Designing a minibinder against a DUF1579 domain-containing protein from Acidobacteriota

Target sequence: MRSLFLVMLSLSGAGRLLALQSKEKPPASYSITLPPEPDFSAVDWLVGEWTGKTAGKDPQGEVRLTAAYDLGRRFMILREDVALPPTKTAPATRESWMAILEPRPSGQGFAMRAYSSTGFITRYDVAVKGGEIYFNQEGGEQPPPGWLFRRLLERVNDTEFSETVRVAPPDKPFFDYYTARLTRVMARKEAPAGSPPQTPERPPQPNAQPHK

Starting binder: MSIEEISKFREILNEIIQILYDIVQELKEILASNEFSPEGKEELEKIIDELEKEMRELAPLFFILSAEEKKKKKE

Folding the sequences together gives this model.
Amino acid sequence: MRSLFLVMLSLSGAGRLLALQSKEKPPASYSITLPPEPDFSAVDWLVGEWTGKTAGKDPQGEVRLTAAYDLGRRFMILREDVALPPTKTAPATRESWMAILEPRPSGQGFAMRAYSSTGFITRYDVAVKGGEIYFNQEGGEQPPPGWLFRRLLERVNDTEFSETVRVAPPDKPFFDYYTARLTRVMARKEAPAGSPPQTPERPPQPNAQPHK
Amino acid sequence: MSIEEISKFREILNEIIQILYDIVQELKEILASNEFSPEGKEELEKIIDELEKEMRELAPLFFILSAEEKKKKKE
Repeated sequence: MRSLFLVMLSLSGAGRLLALQSKEKPPASYSITLPPEPDFSAVDWLVGEWTGKTAGKDPQGEVRLTAAYDLGRRFMILREDVALPPTKTAPATRESWMAILEPRPSGQGFAMRAYSSTGFITRYDVAVKGGEIYFNQEGGEQPPPGWLFRRLLERVNDTEFSETVRVAPPDKPFFDYYTARLTRVMARKEAPAGSPPQTPERPPQPNAQPHK
Repeated sequence: MSIEEISKFREILNEIIQILYDIVQELKEILASNEFSPEGKEELEKIIDELEKEMRELAPLFFILSAEEKKKKKE
């Protein structure tokens, strides 16, 4: 609107503008249009912080997962920490991973690249069916090499989902590695400090607030 | 443990898990392809469940050794 208005005003002096412009060739110009914001609606419920315990005998394993958008909502960043209790044959273990979830260019489904604390990188094909998110390994490597991993997240309600991790030896069907129930971490309730603070009417922004 | 010892133990553990897996699959095929009394079916299912439990308990050790092997190869 204002650019078109300025062009219209410039036309009244076109003779002098043309003389100035004939002196040099115009600089190369281009415009960059960002792609539309990707559609994450099918997995938007996962955004937040979650904690839970693995199913099975005491002591239970501990799980923490966070999911947040990044880079202008073009990606969802997942982080998970899993602490498994000892078994008869294995000590207590801890594994962390970070992942980048992105829509596929086709507009159907997602891809995820996960980076483990063990140094393995795993690529998943990610399919969503209702409240269920299926992570099927399509490439990369997991310990042990040649084994496959699958993850299934099943939404129970707005504050709870379950995670099932399955593994398969080479050329064999999957078996369950662990299952966990995760509960959403709610915003911390303000504790009285002796006198209530004067609270602004604006709610705190999630996930993007500076820590402090 | 040396990298050679880790690799050897990992391979042995992989073989044990593979054997357990094969036994479980054979028992499942027997269960599916034969007629059993309800009591016999229940007993076989319990044996399968116990073997699958053993696989799940061994798997973390196998995963730990595999990660340790990868880490030491980078060193």

The site spans strands and proline-rich loops of the target. The binder's helix 1 lies against target Trp147 and the stretch from Pro169 to Phe175, while helix 2 reaches from the target's Thr87 loop across Tyr177 to Pro144 and Phe120. All structures and binding changes here come from a computational model, and none is measured. Each round mutates the parent sequence, meaning the best design so far, and only improvements carry forward.

Round 1 makes F62A in helix 2, where Phe62 rests against target Pro144 and Trp147. Once it is made, the predicted interaction is undermined. The variant cannot be placed reliably, but alanine is probably too small to cover those two rings.

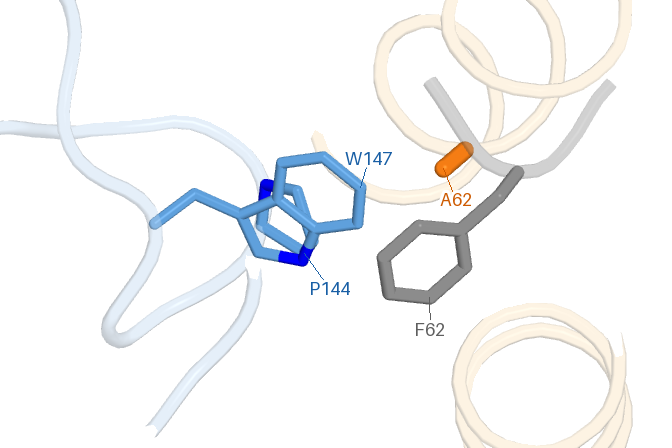
F62A beside target Pro144 and Trp147, with the old side chain gray, the new one orange and target residues blue. Dashes in these pictures mark polar contacts in a single prediction; the description keeps to bonds found in a majority of the models.

Round 2 pairs R56H with I64V in helix 2. Arg56 touches target Phe175 and Asp176, and Ile64 touches target Thr93. When both are introduced, the modelled complex is weaker. Its arrangement is uncertain; either shorter side chain could be losing contact.

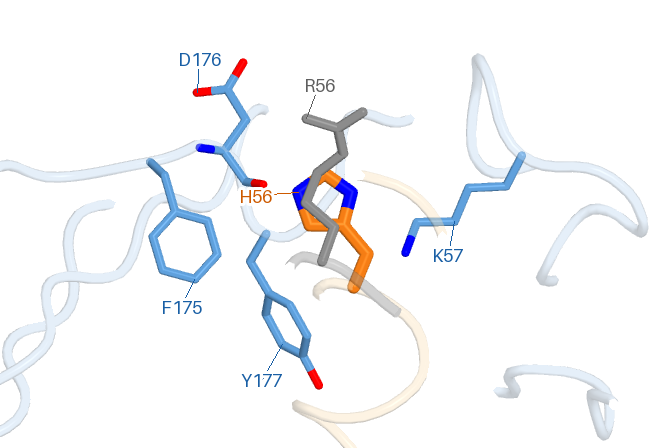
R56H with target Lys57, Phe175, Asp176 and Tyr177.

Round 3 tries R10F in helix 1, where Arg10 has no lasting target contact. The variant is predicted to bind less strongly than the parent sequence. No dependable structure emerges to explain why.

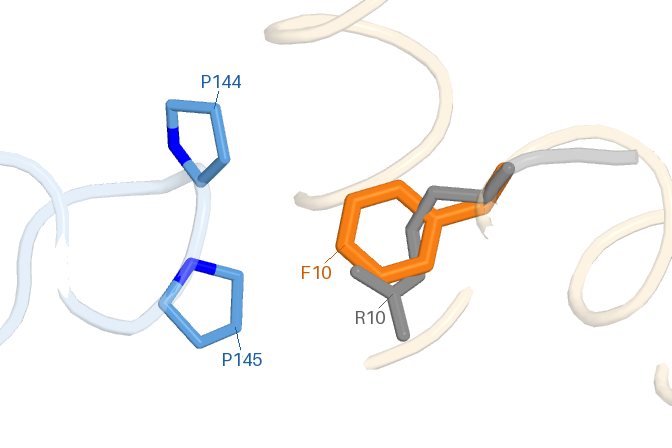
R10F near target Pro144 and Pro145.

Round 4 makes P60R in helix 2, replacing a proline that leans on target Tyr177. Predicted affinity is greatly improved, and this becomes the parent sequence. Arg60 lies against target Leu84, Ala90, Thr93 and Tyr177 and hydrogen bonds to the backbone of Pro85 and Pro91. Binder Asn14, Glu54 and Glu57 gain hydrogen bonds to target Trp147, Thr89 and Thr87 respectively, while Tyr21 loses its bond to target Pro173. Arginine's reach and hydrogen bond donors likely suit the loop's carbonyls, and removing proline may also steady the helix.

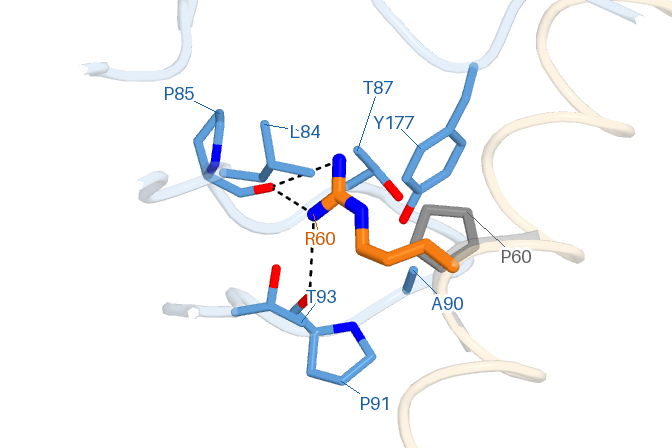
P60R among target Leu84, Pro85, Ala90, Pro91, Thr93 and Tyr177.

Round 5 combines M55Q and F62V in helix 2. Met55 touches target Phe175, and Phe62 covers target Pro144 and Trp147. Once these are made, the predicted interaction is about preserved, so the parent sequence stays. Gln55 still meets Phe175, while Val62 keeps only Trp147. Added packing from binder Arg10 and Asn14 may offset this and the loss of Asp22's salt bridge to target Lys172.

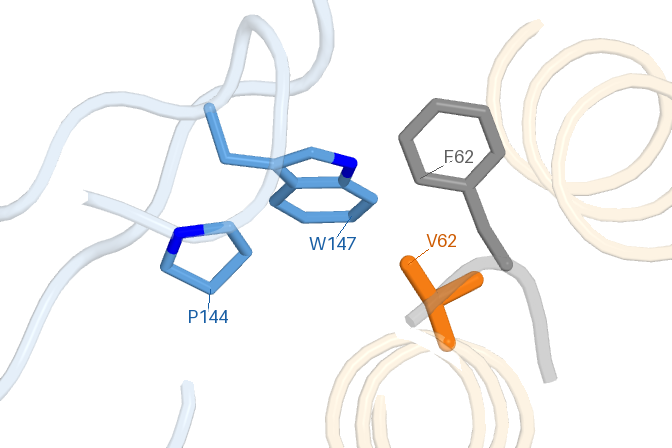
F62V with target Pro144 and Trp147.

Round 6 brings K53R and F62L in helix 2. Lys53 has no regular partner, and Phe62 sits on target Pro144 and Trp147. With both introduced, the modelled complex is tighter, and both carry forward. Arg53 reaches target Asp58, and Leu62 keeps the phenylalanine's partners. Position 62 apparently needs no aromatic ring, though either mutation could supply the gain.

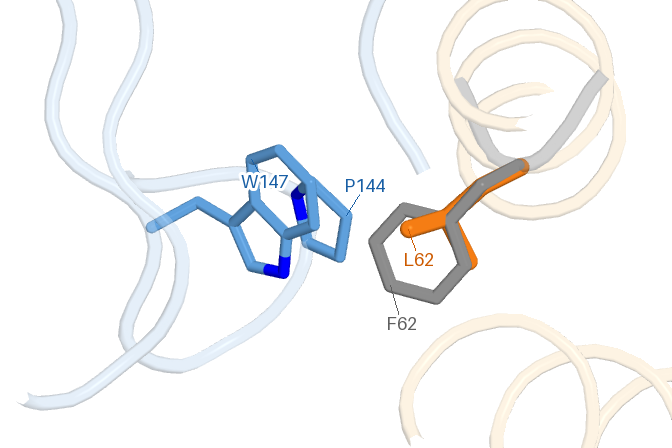
F62L with target Pro144 and Trp147.

Round 7 tests S66Y in helix 2, where Ser66 touches target Pro143 and Pro144. The variant is expected to bind about as strongly as the parent sequence and is not kept. Tyr66 also reaches target Phe120 and Pro145, so broader contact alone seems insufficient.

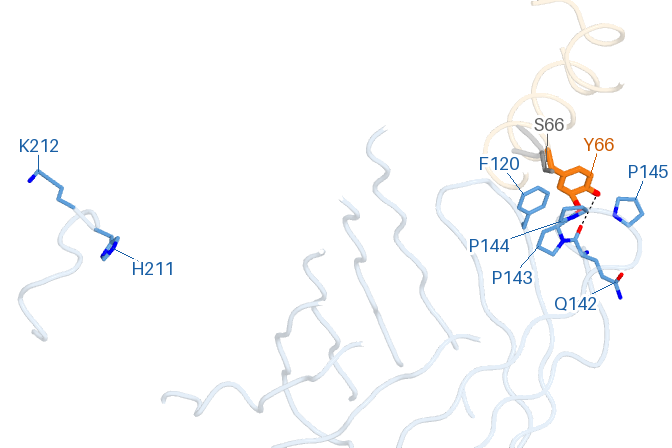
S66Y with target Phe120, Pro143, Pro144 and Pro145.

Round 8 makes R56Q, L62Y and F63L in helix 2. Arg56 touches target Tyr177, Leu62 touches target Pro144 and Trp147, and Phe63 nestles among target Pro144, Trp147, Phe149, Val167 and Tyr177. Predicted affinity is greatly worsened. Gln56 and Tyr62 retain the old partners, but Leu63 loses Trp147 and Val167, and binder Asn14 loses its hydrogen bond to Trp147. An underfilled hydrophobic pocket is a plausible cause, although F63L is not isolated.

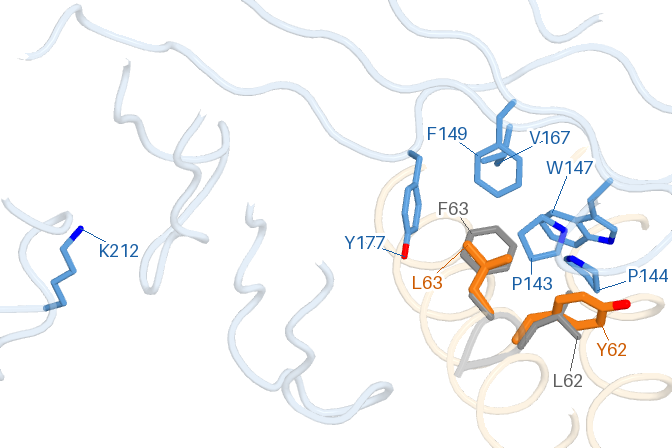
F63L and L62Y with target Pro144, Trp147, Phe149, Val167 and Tyr177.

Round 9 combines D22A, F63E and S66L. Asp22 in helix 1 forms a salt bridge with target Lys172, Phe63 fills the hydrophobic pocket, and Ser66 touches target Pro143 and Pro144. Once these are made, the predicted interaction is severely undermined, with no trustworthy bound structure. Burying a charge at position 63 is probably costly, and the other mutations may contribute.

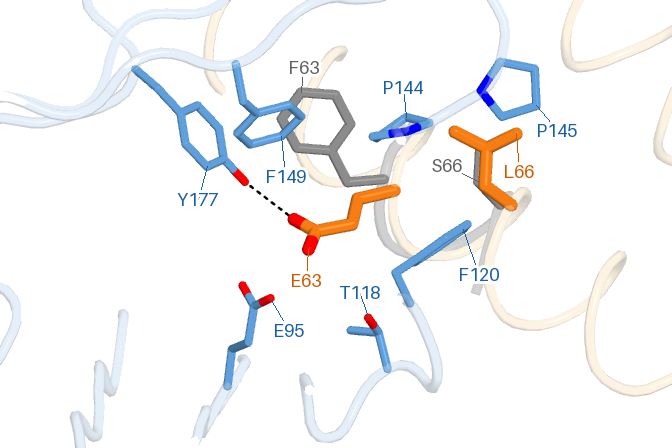
F63E and S66L with target Phe120, Pro144, Phe149 and Tyr177.

Round 10 takes S66L alone, replacing the serine beside target Pro143 and Pro144. When it is introduced, the modelled complex is weaker. Leu66 keeps both prolines and adds target Phe120, so lost packing is not the explanation. This position may prefer a hydroxyl, which serine and tyrosine share.

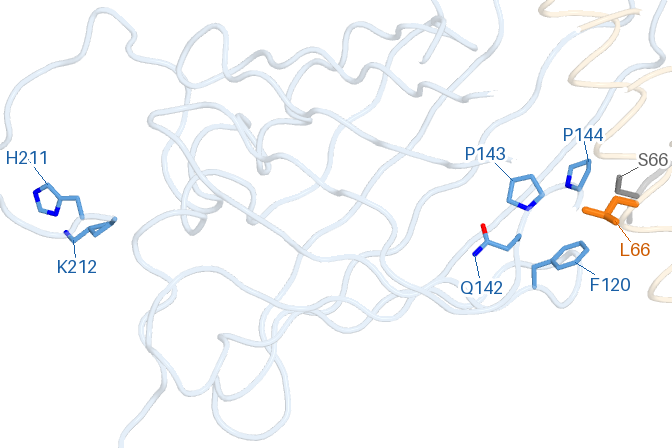
S66L with target Phe120, Pro143 and Pro144.

Round 11 returns to R10F, with Arg10 now touching target Pro145. The variant is predicted to bind less strongly than the parent sequence. Phe10 meets target Pro144 as well as Pro145, so the contacts leave the decline unexplained.

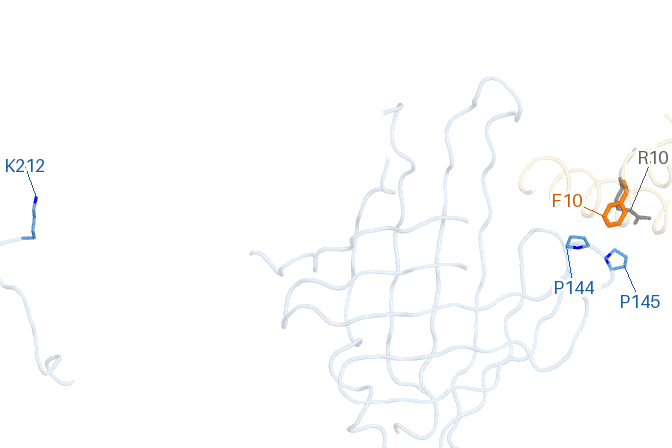
R10F with target Pro144, Pro145 and Lys212.

Round 12 makes Y21F in helix 1 with L58P and A67K in helix 2. Tyr21 touches target Lys172, Pro173 and Phe175, Leu58 touches target Thr89, and Ala67 touches target Thr118. Computed affinity is worsened. Phe21 keeps its packing and Lys67 gains a salt bridge to target Glu95, but Pro58 leaves Thr89, and binder Asn14 and Gln18 lose contacts. Proline may distort the helix, though its share is unknown.

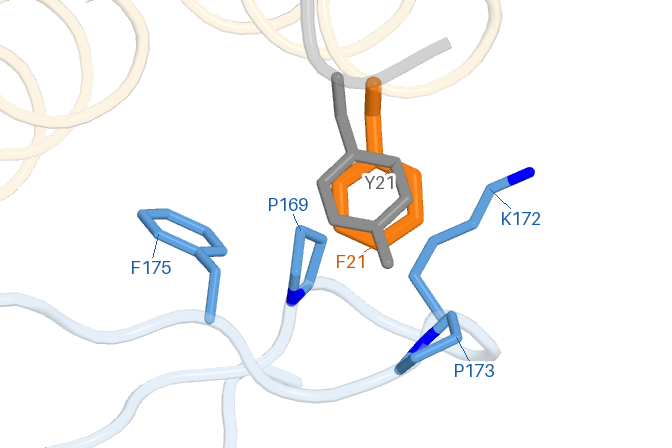
Y21F with target Pro169, Lys172, Pro173 and Phe175.

Round 13 pairs R53H with L58E. Arg53 touches target Asp58, and Leu58 touches target Thr89. Once both are made, the predicted interaction is undermined. His53 loses its partner, and Glu58 only grazes Thr89. Reduced packing and a more negative surface near the target's aspartate could both matter.

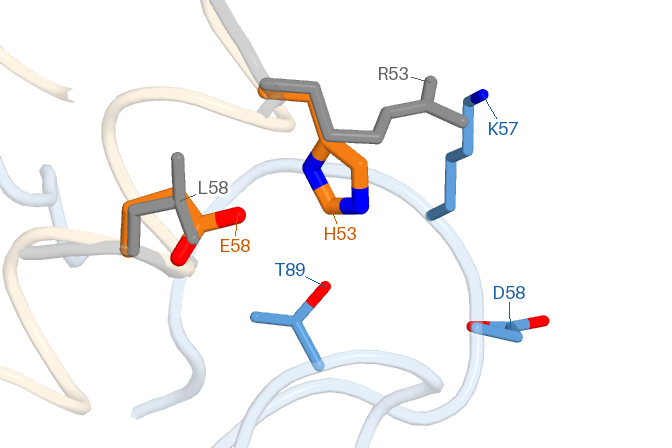
R53H and L58E with target Lys57, Asp58 and Thr89.

Round 14 tries E26D in helix 1, where Glu26 makes no consistent target contact. When it is introduced, the modelled complex is essentially no different, and the parent sequence stays. Asp26 also sits off the interface with the same charge, which likely explains this.

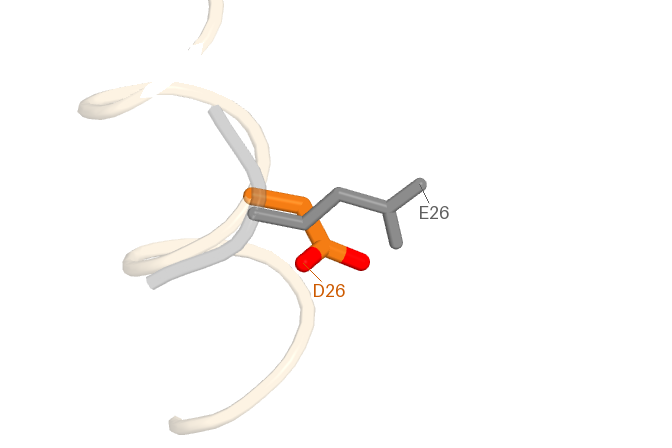
E26D, with no target residue close enough to draw.

Round 15 combines N14T and I17V in helix 1 with S66Y. Asn14 hydrogen bonds to target Trp147, Ile17 rests on that ring, and Ser66 touches target Pro143 and Pro144. The variant is predicted to bind more strongly than the parent sequence and replaces it. Thr14 keeps the hydrogen bond and packs against target Trp147 and Pro170, while Val17 adds target Pro169 and Phe175. Tyr66 adds target Phe120, Pro145 and a hydrogen bond to the Glu141 backbone. Binder Gln18 gains a backbone bond to Pro170, though Tyr21 and Phe63 lose target Phe175 and Phe149 respectively. Since S66Y alone is neutral, the helix 1 mutations probably contribute, by themselves or together with it.

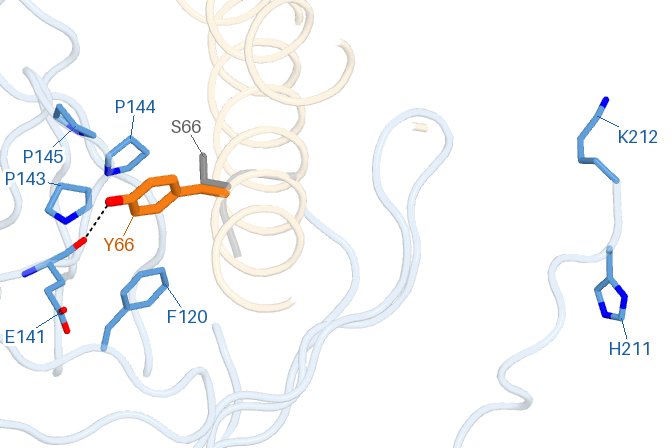
S66Y with target Phe120, Glu141, Pro143, Pro144 and Pro145.

Round 16 makes K70M in helix 2. Lys70 lies along target Gly119 and Phe120 and forms a salt bridge with Glu141. Predicted affinity is roughly maintained, and the mutation is not kept. Met70 retains only Phe120, while binder Arg10 and Ala67 gain packing. The salt bridge may be worth little, or the new packing may compensate.

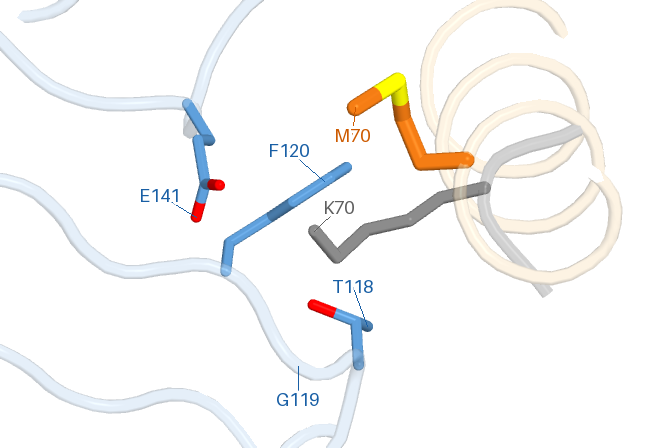
K70M with target Thr118, Gly119, Phe120 and Glu141.

Round 17 pairs D22T with Y66L. Asp22 bridges to target Lys172, while Tyr66 covers target Phe120 and Pro143 to Pro145 and bonds to the Glu141 backbone. Once both are made, the predicted interaction is undermined. Thr22 trades the salt bridge for a hydrogen bond, and Leu66 loses Pro145 and Glu141. This agrees with leucine's showing in round 10, although D22T may share the cost.

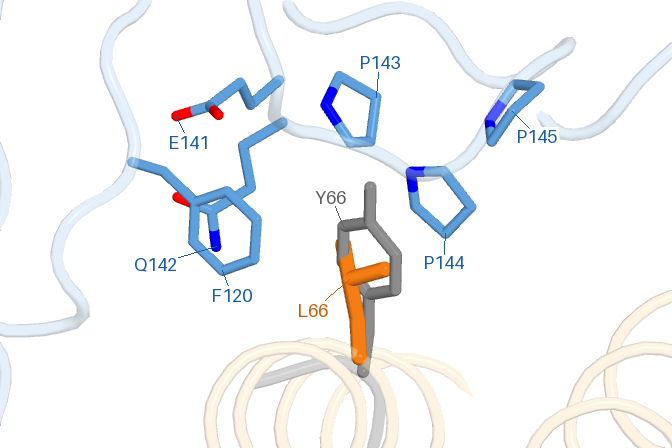
Y66L with target Phe120, Glu141, Pro143, Pro144 and Pro145.

The best design comes from round 15 and carries N14T, I17V, K53R, P60R, F62L and S66Y. It is predicted to bind far better than the starting binder, with a confidently modelled interface.

Final binder: MSIEEISKFREILTEIVQILYDIVQELKEILASNEFSPEGKEELEKIIDELEREMRELARLLFILYAEEKKKKKE

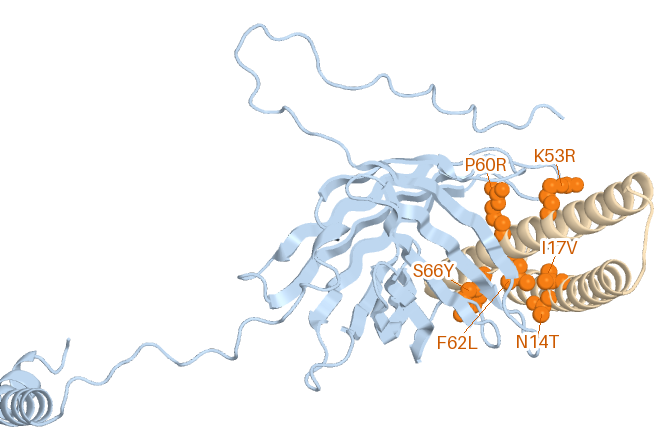
The final complex, with the target pale blue, the binder pale orange and side chains that differ from the start as orange spheres.

The predictions favor, most clearly, arginine at binder position 60, hydrogen bonding to the backbone of target Pro85 and Pro91. They also favor hydrophobic cover for target Pro144, Trp147 and Tyr177, with phenylalanine at binder position 63 and a sizeable nonpolar residue such as leucine at 62. On evidence from combined mutations, they prefer small branched Thr14 and Val17 against target Trp147, Tyr66 along the target's proline run, Leu58 at target Thr89, Asp22 opposite target Lys172, and arginine at 53 and 56. Binder positions 26 and 70 tolerate the replacements tried. The predictions disfavor alanine at 62, leucine at 66 and phenylalanine at 10 and, less certainly, a smaller or charged residue at 63 and proline or glutamate at 58.